# Side-chain changes in a minibinder against a Campylobacterales deoxyribonuclease

The target is a deoxyribonuclease from Campylobacterales.

Target sequence: MIKSDLYAPRNEYTKKGKINQRIKRIEWEHIMPAQNFGKHLPCWKEGGRKACKNDPTFAKMEADKQNLVPAIGEINGDRSNFRYAEAPTNLKYTQYGNCKVYTDFKAKRFYPANYSKGWIARSYLYMSKTYNIKLSDQERKLMEAWDKQYPMDEKEKRIRELL

Starting binder sequence: MKVSKEEMKFYAEIIKEFLDEDILPDGSYVLLVVMAGDDFEFDDDDPIAFLYRKNGKIKIAVGPAKKEKKMLKRVEEILESDEDEDDLDF

Computed backbone of the complex, before any changes:
Amino acid sequence: MIKSDLYAPRNEYTKKGKINQRIKRIEWEHIMPAQNFGKHLPCWKEGGRKACKNDPTFAKMEADKQNLVPAIGEINGDRSNFRYAEAPTNLKYTQYGNCKVYTDFKAKRFYPANYSKGWIARSYLYMSKTYNIKLSDQERKLMEAWDKQYPMDEKEKRIRELL
Amino acid sequence: MKVSKEEMKFYAEIIKEFLDEDILPDGSYVLLVVMAGDDFEFDDDDPIAFLYRKNGKIKIAVGPAKKEKKMLKRVEEILESDEDEDDLDF
Repeated sequence: MIKSDLYAPRNEYTKKGKINQRIKRIEWEHIMPAQNFGKHLPCWKEGGRKACKNDPTFAKMEADKQNLVPAIGEINGDRSNFRYAEAPTNLKYTQYGNCKVYTDFKAKRFYPANYSKGWIARSYLYMSKTYNIKLSDQERKLMEAWDKQYPMDEKEKRIRELL
Repeated sequence: MKVSKEEMKFYAEIIKEFLDEDILPDGSYVLLVVMAGDDFEFDDDDPIAFLYRKNGKIKIAVGPAKKEKKMLKRVEEILESDEDEDDLDF
């Protein structure tokens, strides 16, 4: 994921030919993207995320550490605000070396690694419950299924208690 | 989103829990940033951190983005030496 042999960049260089700095760093990423938790706020309707930067409700959601995880910068940027999904059964993981994640730019979906699915689900369900954010039926069923399939282990319990 | 230096130290401490030896081997480092505002850019005064592993322990160097090169140079010096430093605050 970071300097491990698992990750290799999809794009080592920017369009201008310079080293892509996002392949070299960890970024704190929102599990539920800001567009999903903020787009129905009055401030967002007025001027998008920028108009929400001083809104107390948005600020609380944006800074909620239960919805933040470390990610490789390139992968965080590629995911953008794409929704999570199960990978197609015949997917070949060609984008990030040996990292078993995939950004589907055509479908606008991100396919996370199996070890992430439980954490993702619990963060989504937490955000939905805590801030009364409506999940679609399909999204809620996916997150409930991943929560059950990938139960919280002792490492996750320890980390979430620190948050 | 804007974070203070103290909040960056907290984020860095949490990230230690994600950084197993196979992700951050001894003698290696990684840069941590927190995104600000509506994009993935940050200004020169925003805090950044380097996390590095030496002798089995992860240490943190935190400072403003404008000092990135100075911070990295210091981290590399520590990793190449016999020094045993506490966390650094630039």

All structures and outcomes here are computed rather than measured, so real binding may differ.

## Design 1: F18L and M35F

Making F18L and M35F together yields a binder predicted to grip the target about as firmly as the starting sequence, which remains our working design. Binder F18, in the first helix, lies against target P70, W119 and I159. Leucine keeps the proline and isoleucine but no longer reaches the tryptophan. In the binder's first strand, M35 only grazes the target, whereas phenylalanine settles against target E27.

Elsewhere, binder F10 picks up target L163, and the backbone of binder E17 loses its hydrogen bond to target K155. The gains and losses may cancel, or each may simply be small.

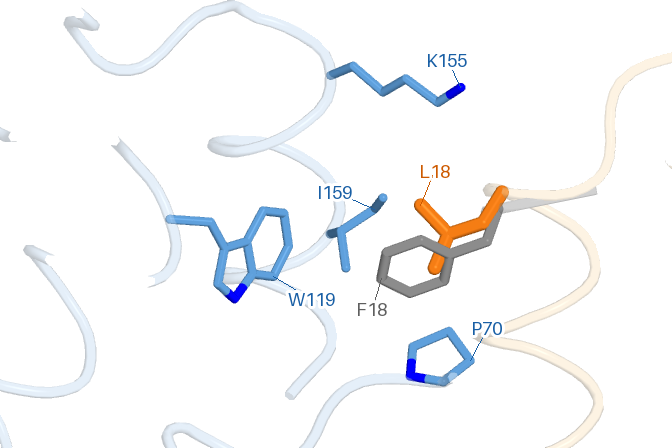
Binder change F18L, with the old side chain in gray, the new one in orange, and target P70, W119, K155 and I159 in blue. Throughout, dashed lines are the polar contacts of just the one model drawn; the discussion ignores those that don't recur across predictions.

## Design 2: F18G and D38E

Think of F18G with D38E as neutral for predicted binding, so neither is kept. Glycine removes the side chain at binder position 18, giving up target P70, W119 and I159 and leaving only a brush with target K155. In a binder loop, D38 skims target R49, while the longer glutamate rests against target S80. Binder F40 also comes away from target R22.

I would expect a cost for deleting an aromatic ring from a hydrophobic patch. The glutamate could be compensating, but since leucine is tolerated too, F18 may contribute less than its contacts suggest.

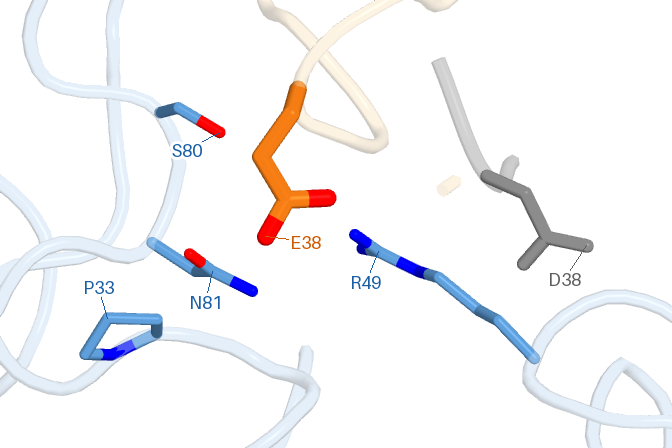
Binder change D38E near target P33, R49, S80 and N81, with the old binder laid onto the new pose.

## Design 3: M1H and V34L

Relative to the working design, M1H with V34L seems to disfavor complex formation in the prediction, and the pair is dropped. The binder's N-terminal methionine lies across target E62 and A63, and histidine finds no stable contact in its place. At binder position 34, in the first strand, leucine meets target W28 just as valine does. Binder F18 now touches the target's own M1, and binder D22 comes close to the like-charged target D5.

The lost N-terminal packing is the obvious suspect, although the bulkier strand residue or the charge repulsion could share the blame.

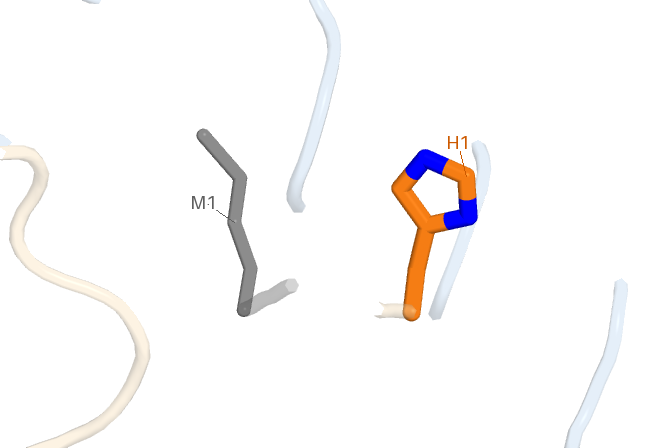
Binder change M1H, with the old binder laid onto the new pose and no target residue near enough to be drawn.

## Design 4: I23D

Consider I23D, which improves predicted binding and becomes part of the working design. In this binder loop, isoleucine makes a hydrophobic contact with target I2. Aspartate trades that for hydrogen bonding with target S4: its own backbone bonds to the serine, and it also bonds to the serine's backbone. A polar residue plausibly suits this stretch near the target's N-terminus, where hydrogen-bonding partners are available.

Binder D22 now leans on target D5, and binder D39 on target R49. Both D22 and D23 of the binder sit near the negative charge of target D5, but any repulsion is apparently outweighed.

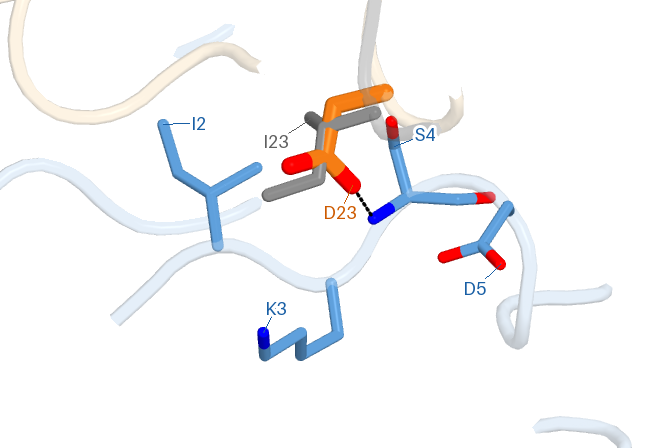
Binder change I23D beside target I2, K3, S4 and D5.

## Design 5: M1N

For M1N, the predicted effect on binding is strongly unfavorable, so methionine stays. Asparagine gives up the packing against target E62 and A63 and makes only glancing contact with target K53, A59 and E62. Binder D23 also loses its hydrogen bond to the backbone of target S4.

Here position 1 changes alone, which strengthens the suspicion raised by histidine. A short, polar amide is probably a poor substitute for a long nonpolar side chain that can lie along the surface of a target helix.

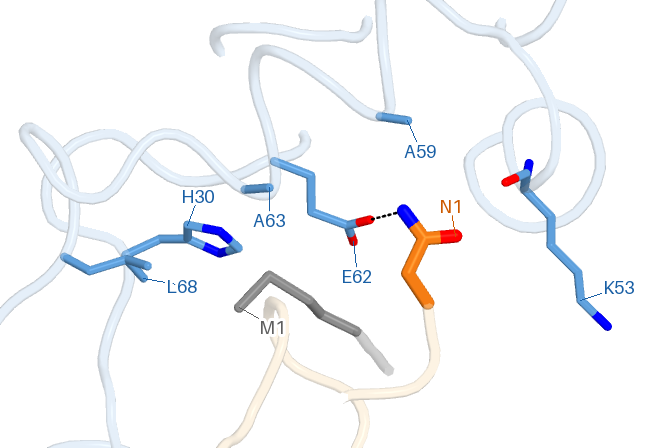
Binder change M1N with target H30, K53, A59, E62, A63 and L68.

## Design 6: D23S

Set against the working design, D23S comes out equivalent in predicted binding, and aspartate is retained. Serine preserves the hydrogen bond from the binder backbone to target S4. It loses the bond to that residue's backbone, but also removes a negative charge from beside target D5. The contact between binder D39 and target R49 disappears as well.

So the earlier gain does not seem to require a carboxylate. A small polar residue that lets this loop engage target S4 may be enough.

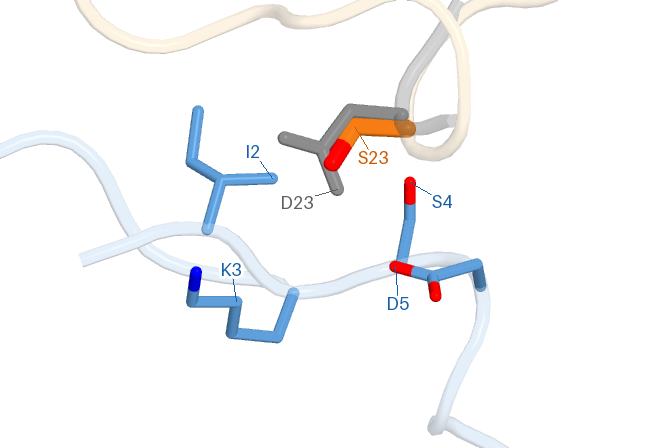
Binder change D23S beside target I2, K3, S4 and D5.

## Design 7: F40G

F40G yields a binder expected to grip the target more firmly than the working design does, and it is carried forward. Going into this change, the ring of binder F40 rests against target R25. With glycine, the loop instead hydrogen-bonds to that arginine through its backbone, while binder D39 lets go of target R49.

Glycine can adopt backbone angles that other residues find costly, and arginine is a good donor to carbonyl oxygens. My reading is that removing the ring lets the loop present its main chain to target R25.

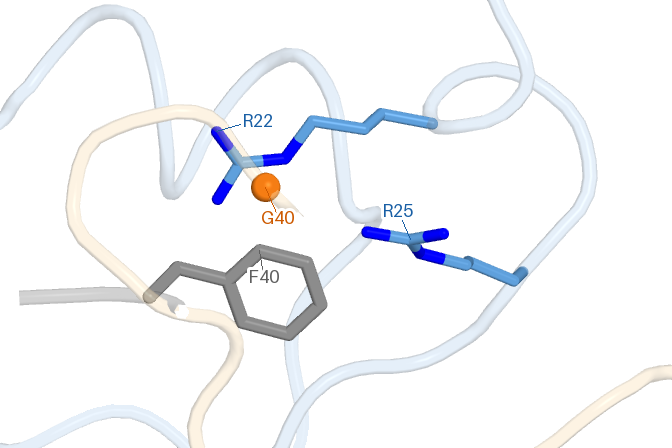
Binder change F40G near target R22 and R25, with the old binder laid onto the new pose.

## Design 8: M1Y

Think of M1Y as a neutral change for modelled binding; the working design keeps methionine. Tyrosine covers the same target residues, E62 and A63. Meanwhile binder F10 gains target L163, and binder F18 parts from the target's M1.

Methionine and tyrosine differ considerably in shape, but both offer an extended nonpolar surface, and both hold the contact that histidine and asparagine lose. What seems to count at binder position 1 is the ability to cover this patch.

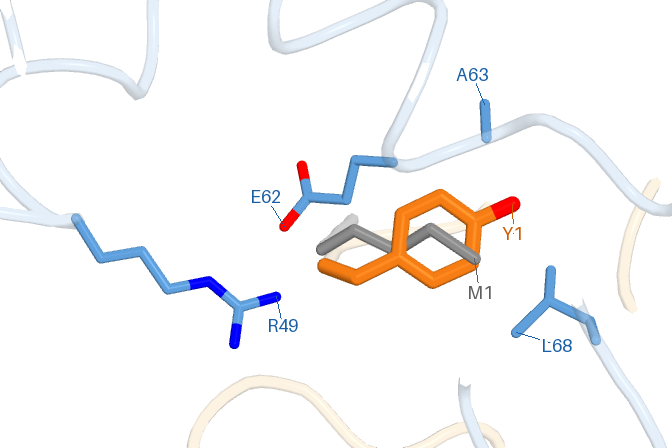
Binder change M1Y with target R49, E62, A63 and L68.

## Design 9: I14V and I15L

Relative to the working design, I14V with I15L is predicted to favor complex formation, and both changes are adopted. These neighbors sit on the binder's first helix, facing hydrophobic target residues. Valine at 14 keeps target W28 and L163 but gives up L162. Leucine at 15 keeps target I26 and P70 but gives up W28. Binder F10 gains target L163, and binder F18 loses the target's M1.

The contacts alone do not explain the improvement, since both changed residues shed partners. The new shapes may let the helix seat more comfortably, but I cannot credit either change separately.

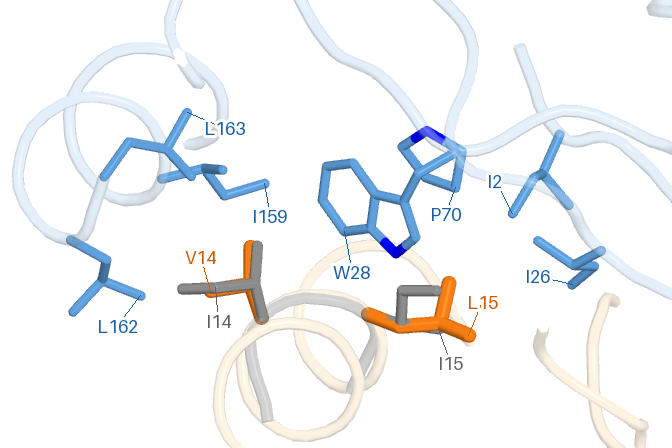
Binder changes I14V and I15L among target I2, I26, W28, P70, I159, L162 and L163.

## Design 10: E6K

Consider E6K, which leaves computed binding essentially alone and is not kept. Binder position 6 is in the first helix, but neither glutamate nor lysine makes a lasting contact with the target. That probably explains why even a charge reversal passes unnoticed.

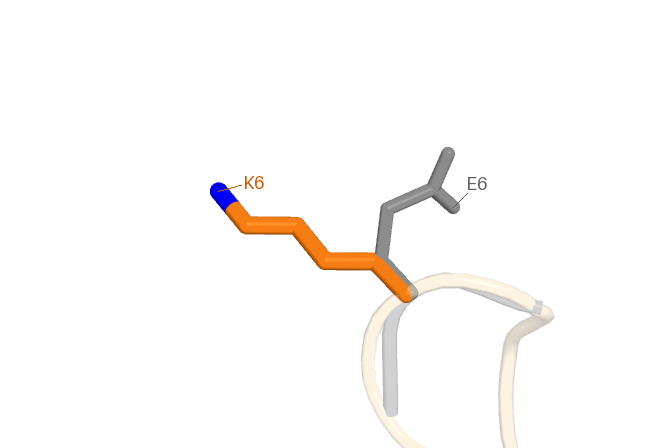
Binder change E6K, with no target residue near enough to be drawn.

## Design 11: V30I and F42I

For V30I with F42I, the expected effect on binding is neutral, and the working design stands. In the binder's first strand, isoleucine at 30 touches target I26 just as valine does; both are beta-branched and well suited to a strand. In the binder loop, isoleucine at 42 takes over the ring's contact with target R25. Each site keeps its partner and its nonpolar character, which fits the lack of an effect.

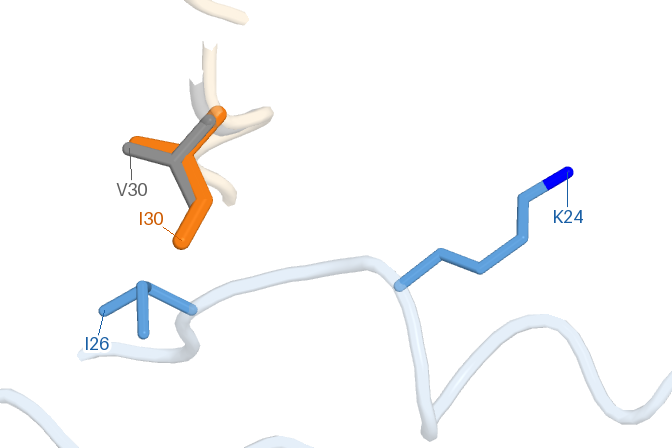
Binder change V30I beside target K24 and I26.

## Design 12: V14L

Compared with the working design, V14L comes out about level in predicted binding, so valine stays. Leucine at binder position 14 reaches target L162 again while holding target W28 and L163. Binder F18 adds contacts with target M1 and W28, whereas binder F10 loses target L163.

The helix seems able to redistribute its packing with little net effect. Since the larger leucine does as well as valine, reduced bulk at 14 is unlikely to be the whole explanation for design 9.

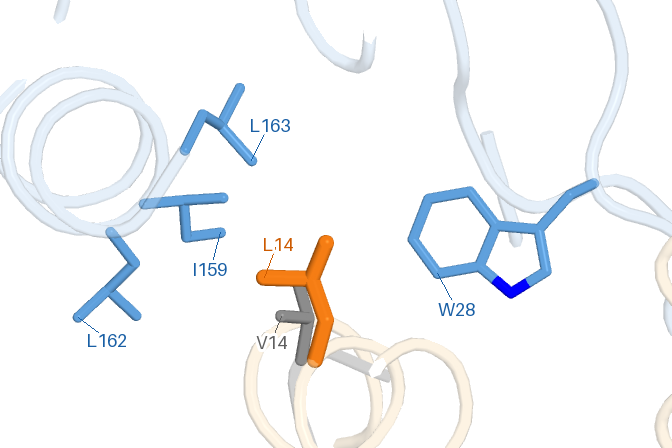
Binder change V14L with target W28, I159, L162 and L163.

## Design 13: F42M

F42M yields a binder modelled to hold the target about as firmly as the working design, which keeps phenylalanine. The ring of binder F42 lies against target R25, while methionine has no persistent target partner. Losing this contact costs nothing evident, suggesting that it is peripheral, perhaps because binder L31, V33 and G40 already engage the same arginine.

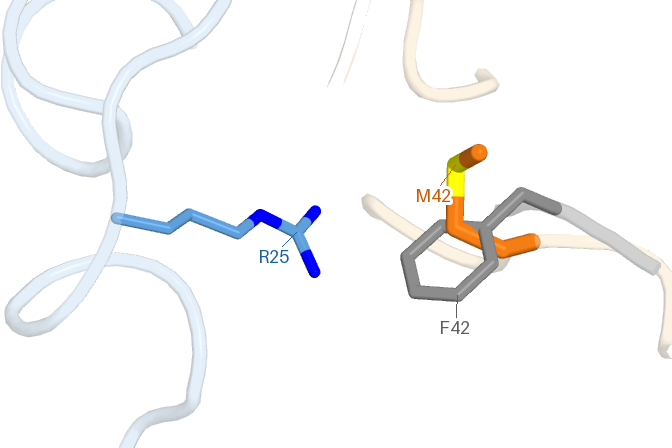
Binder change F42M beside target R25.

## Design 14: D38M

Think of D38M as making no real difference to predicted binding; it is not taken forward. In the current pose, binder D38 only brushes target R22, and methionine does the same. Swapping a charge for a nonpolar chain presumably matters little because neither engages the target closely from this loop position.

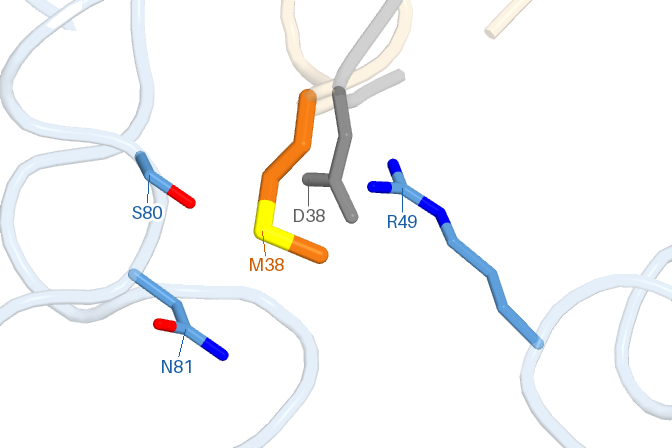
Binder change D38M with target R49, S80 and N81.

## Design 15: F42Y

Relative to the working design, F42Y seems to leave predicted complex formation unaffected, and phenylalanine remains. Tyrosine rests against target R25 in the same way, with no new interaction apparent for its hydroxyl. Elsewhere, the backbone of binder D23 loses its hydrogen bond to target S4, which cautions against attributing the benefit of I23D to that bond alone.

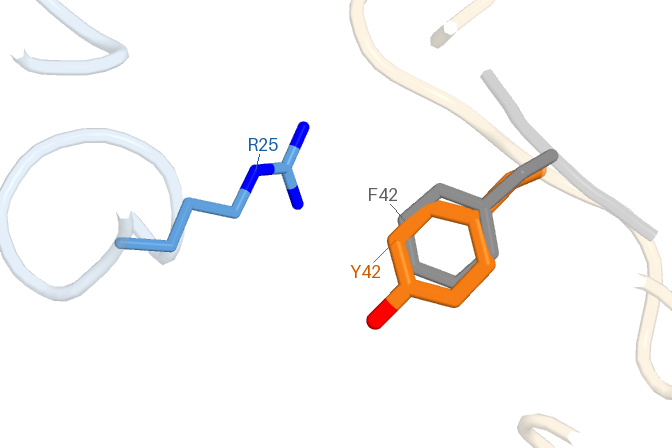
Binder change F42Y beside target R25.

## The resulting binder and what the target favors

The best design overall is design 9, which carries I14V, I15L, I23D and F40G. It is predicted to bind far better than the starting sequence, and its interface is modelled with confidence.

Final binder sequence: MKVSKEEMKFYAEVLKEFLDEDDLPDGSYVLLVVMAGDDGEFDDDDPIAFLYRKNGKIKIAVGPAKKEKKMLKRVEEILESDEDEDDLDF

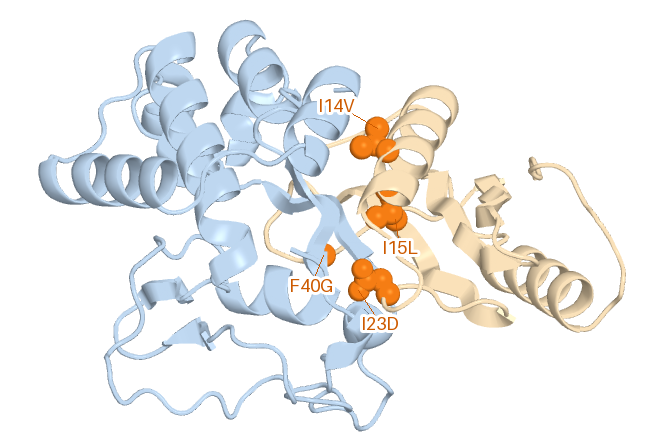
The whole final complex, with the target in pale blue, the binder in pale orange, and side chains that differ from the start as orange spheres.

The predictions favor a binder that pairs a strand with the target and lays a hydrophobic helix alongside. Binder L31 and V33 make main-chain hydrogen bonds with the target strand carrying I26 and W28, while binder V30, L32 and V34 cover those side chains. From the helix, binder F10, Y11, V14, L15 and F18 spread over a target surface that includes W28, K65, P70 and L163, and binder E17 forms a salt bridge with target R158. Several of these binder positions are never varied, so their importance is inferred from the structure. Aliphatic residues suit binder positions 14 and 15, with valine or leucine at 14 alongside leucine at 15 doing best.

Around that core, the predictions favor methionine or tyrosine at binder position 1 to cover target E62 and A63, aspartate or serine at binder position 23 beside target S4, and glycine at binder position 40 to offer backbone to target R25. Binder positions 6, 38 and 42 tolerate the substitutions tried, as do 18 and 30 within paired changes. The clearest thing to avoid is a short polar residue such as asparagine at binder position 1, and histidine there is also disfavored when combined with V34L. Hydrophobic bulk in the loops is no guarantee of a better fit either, since isoleucine at 23 and phenylalanine at 40 both give weaker predicted binding than their replacements.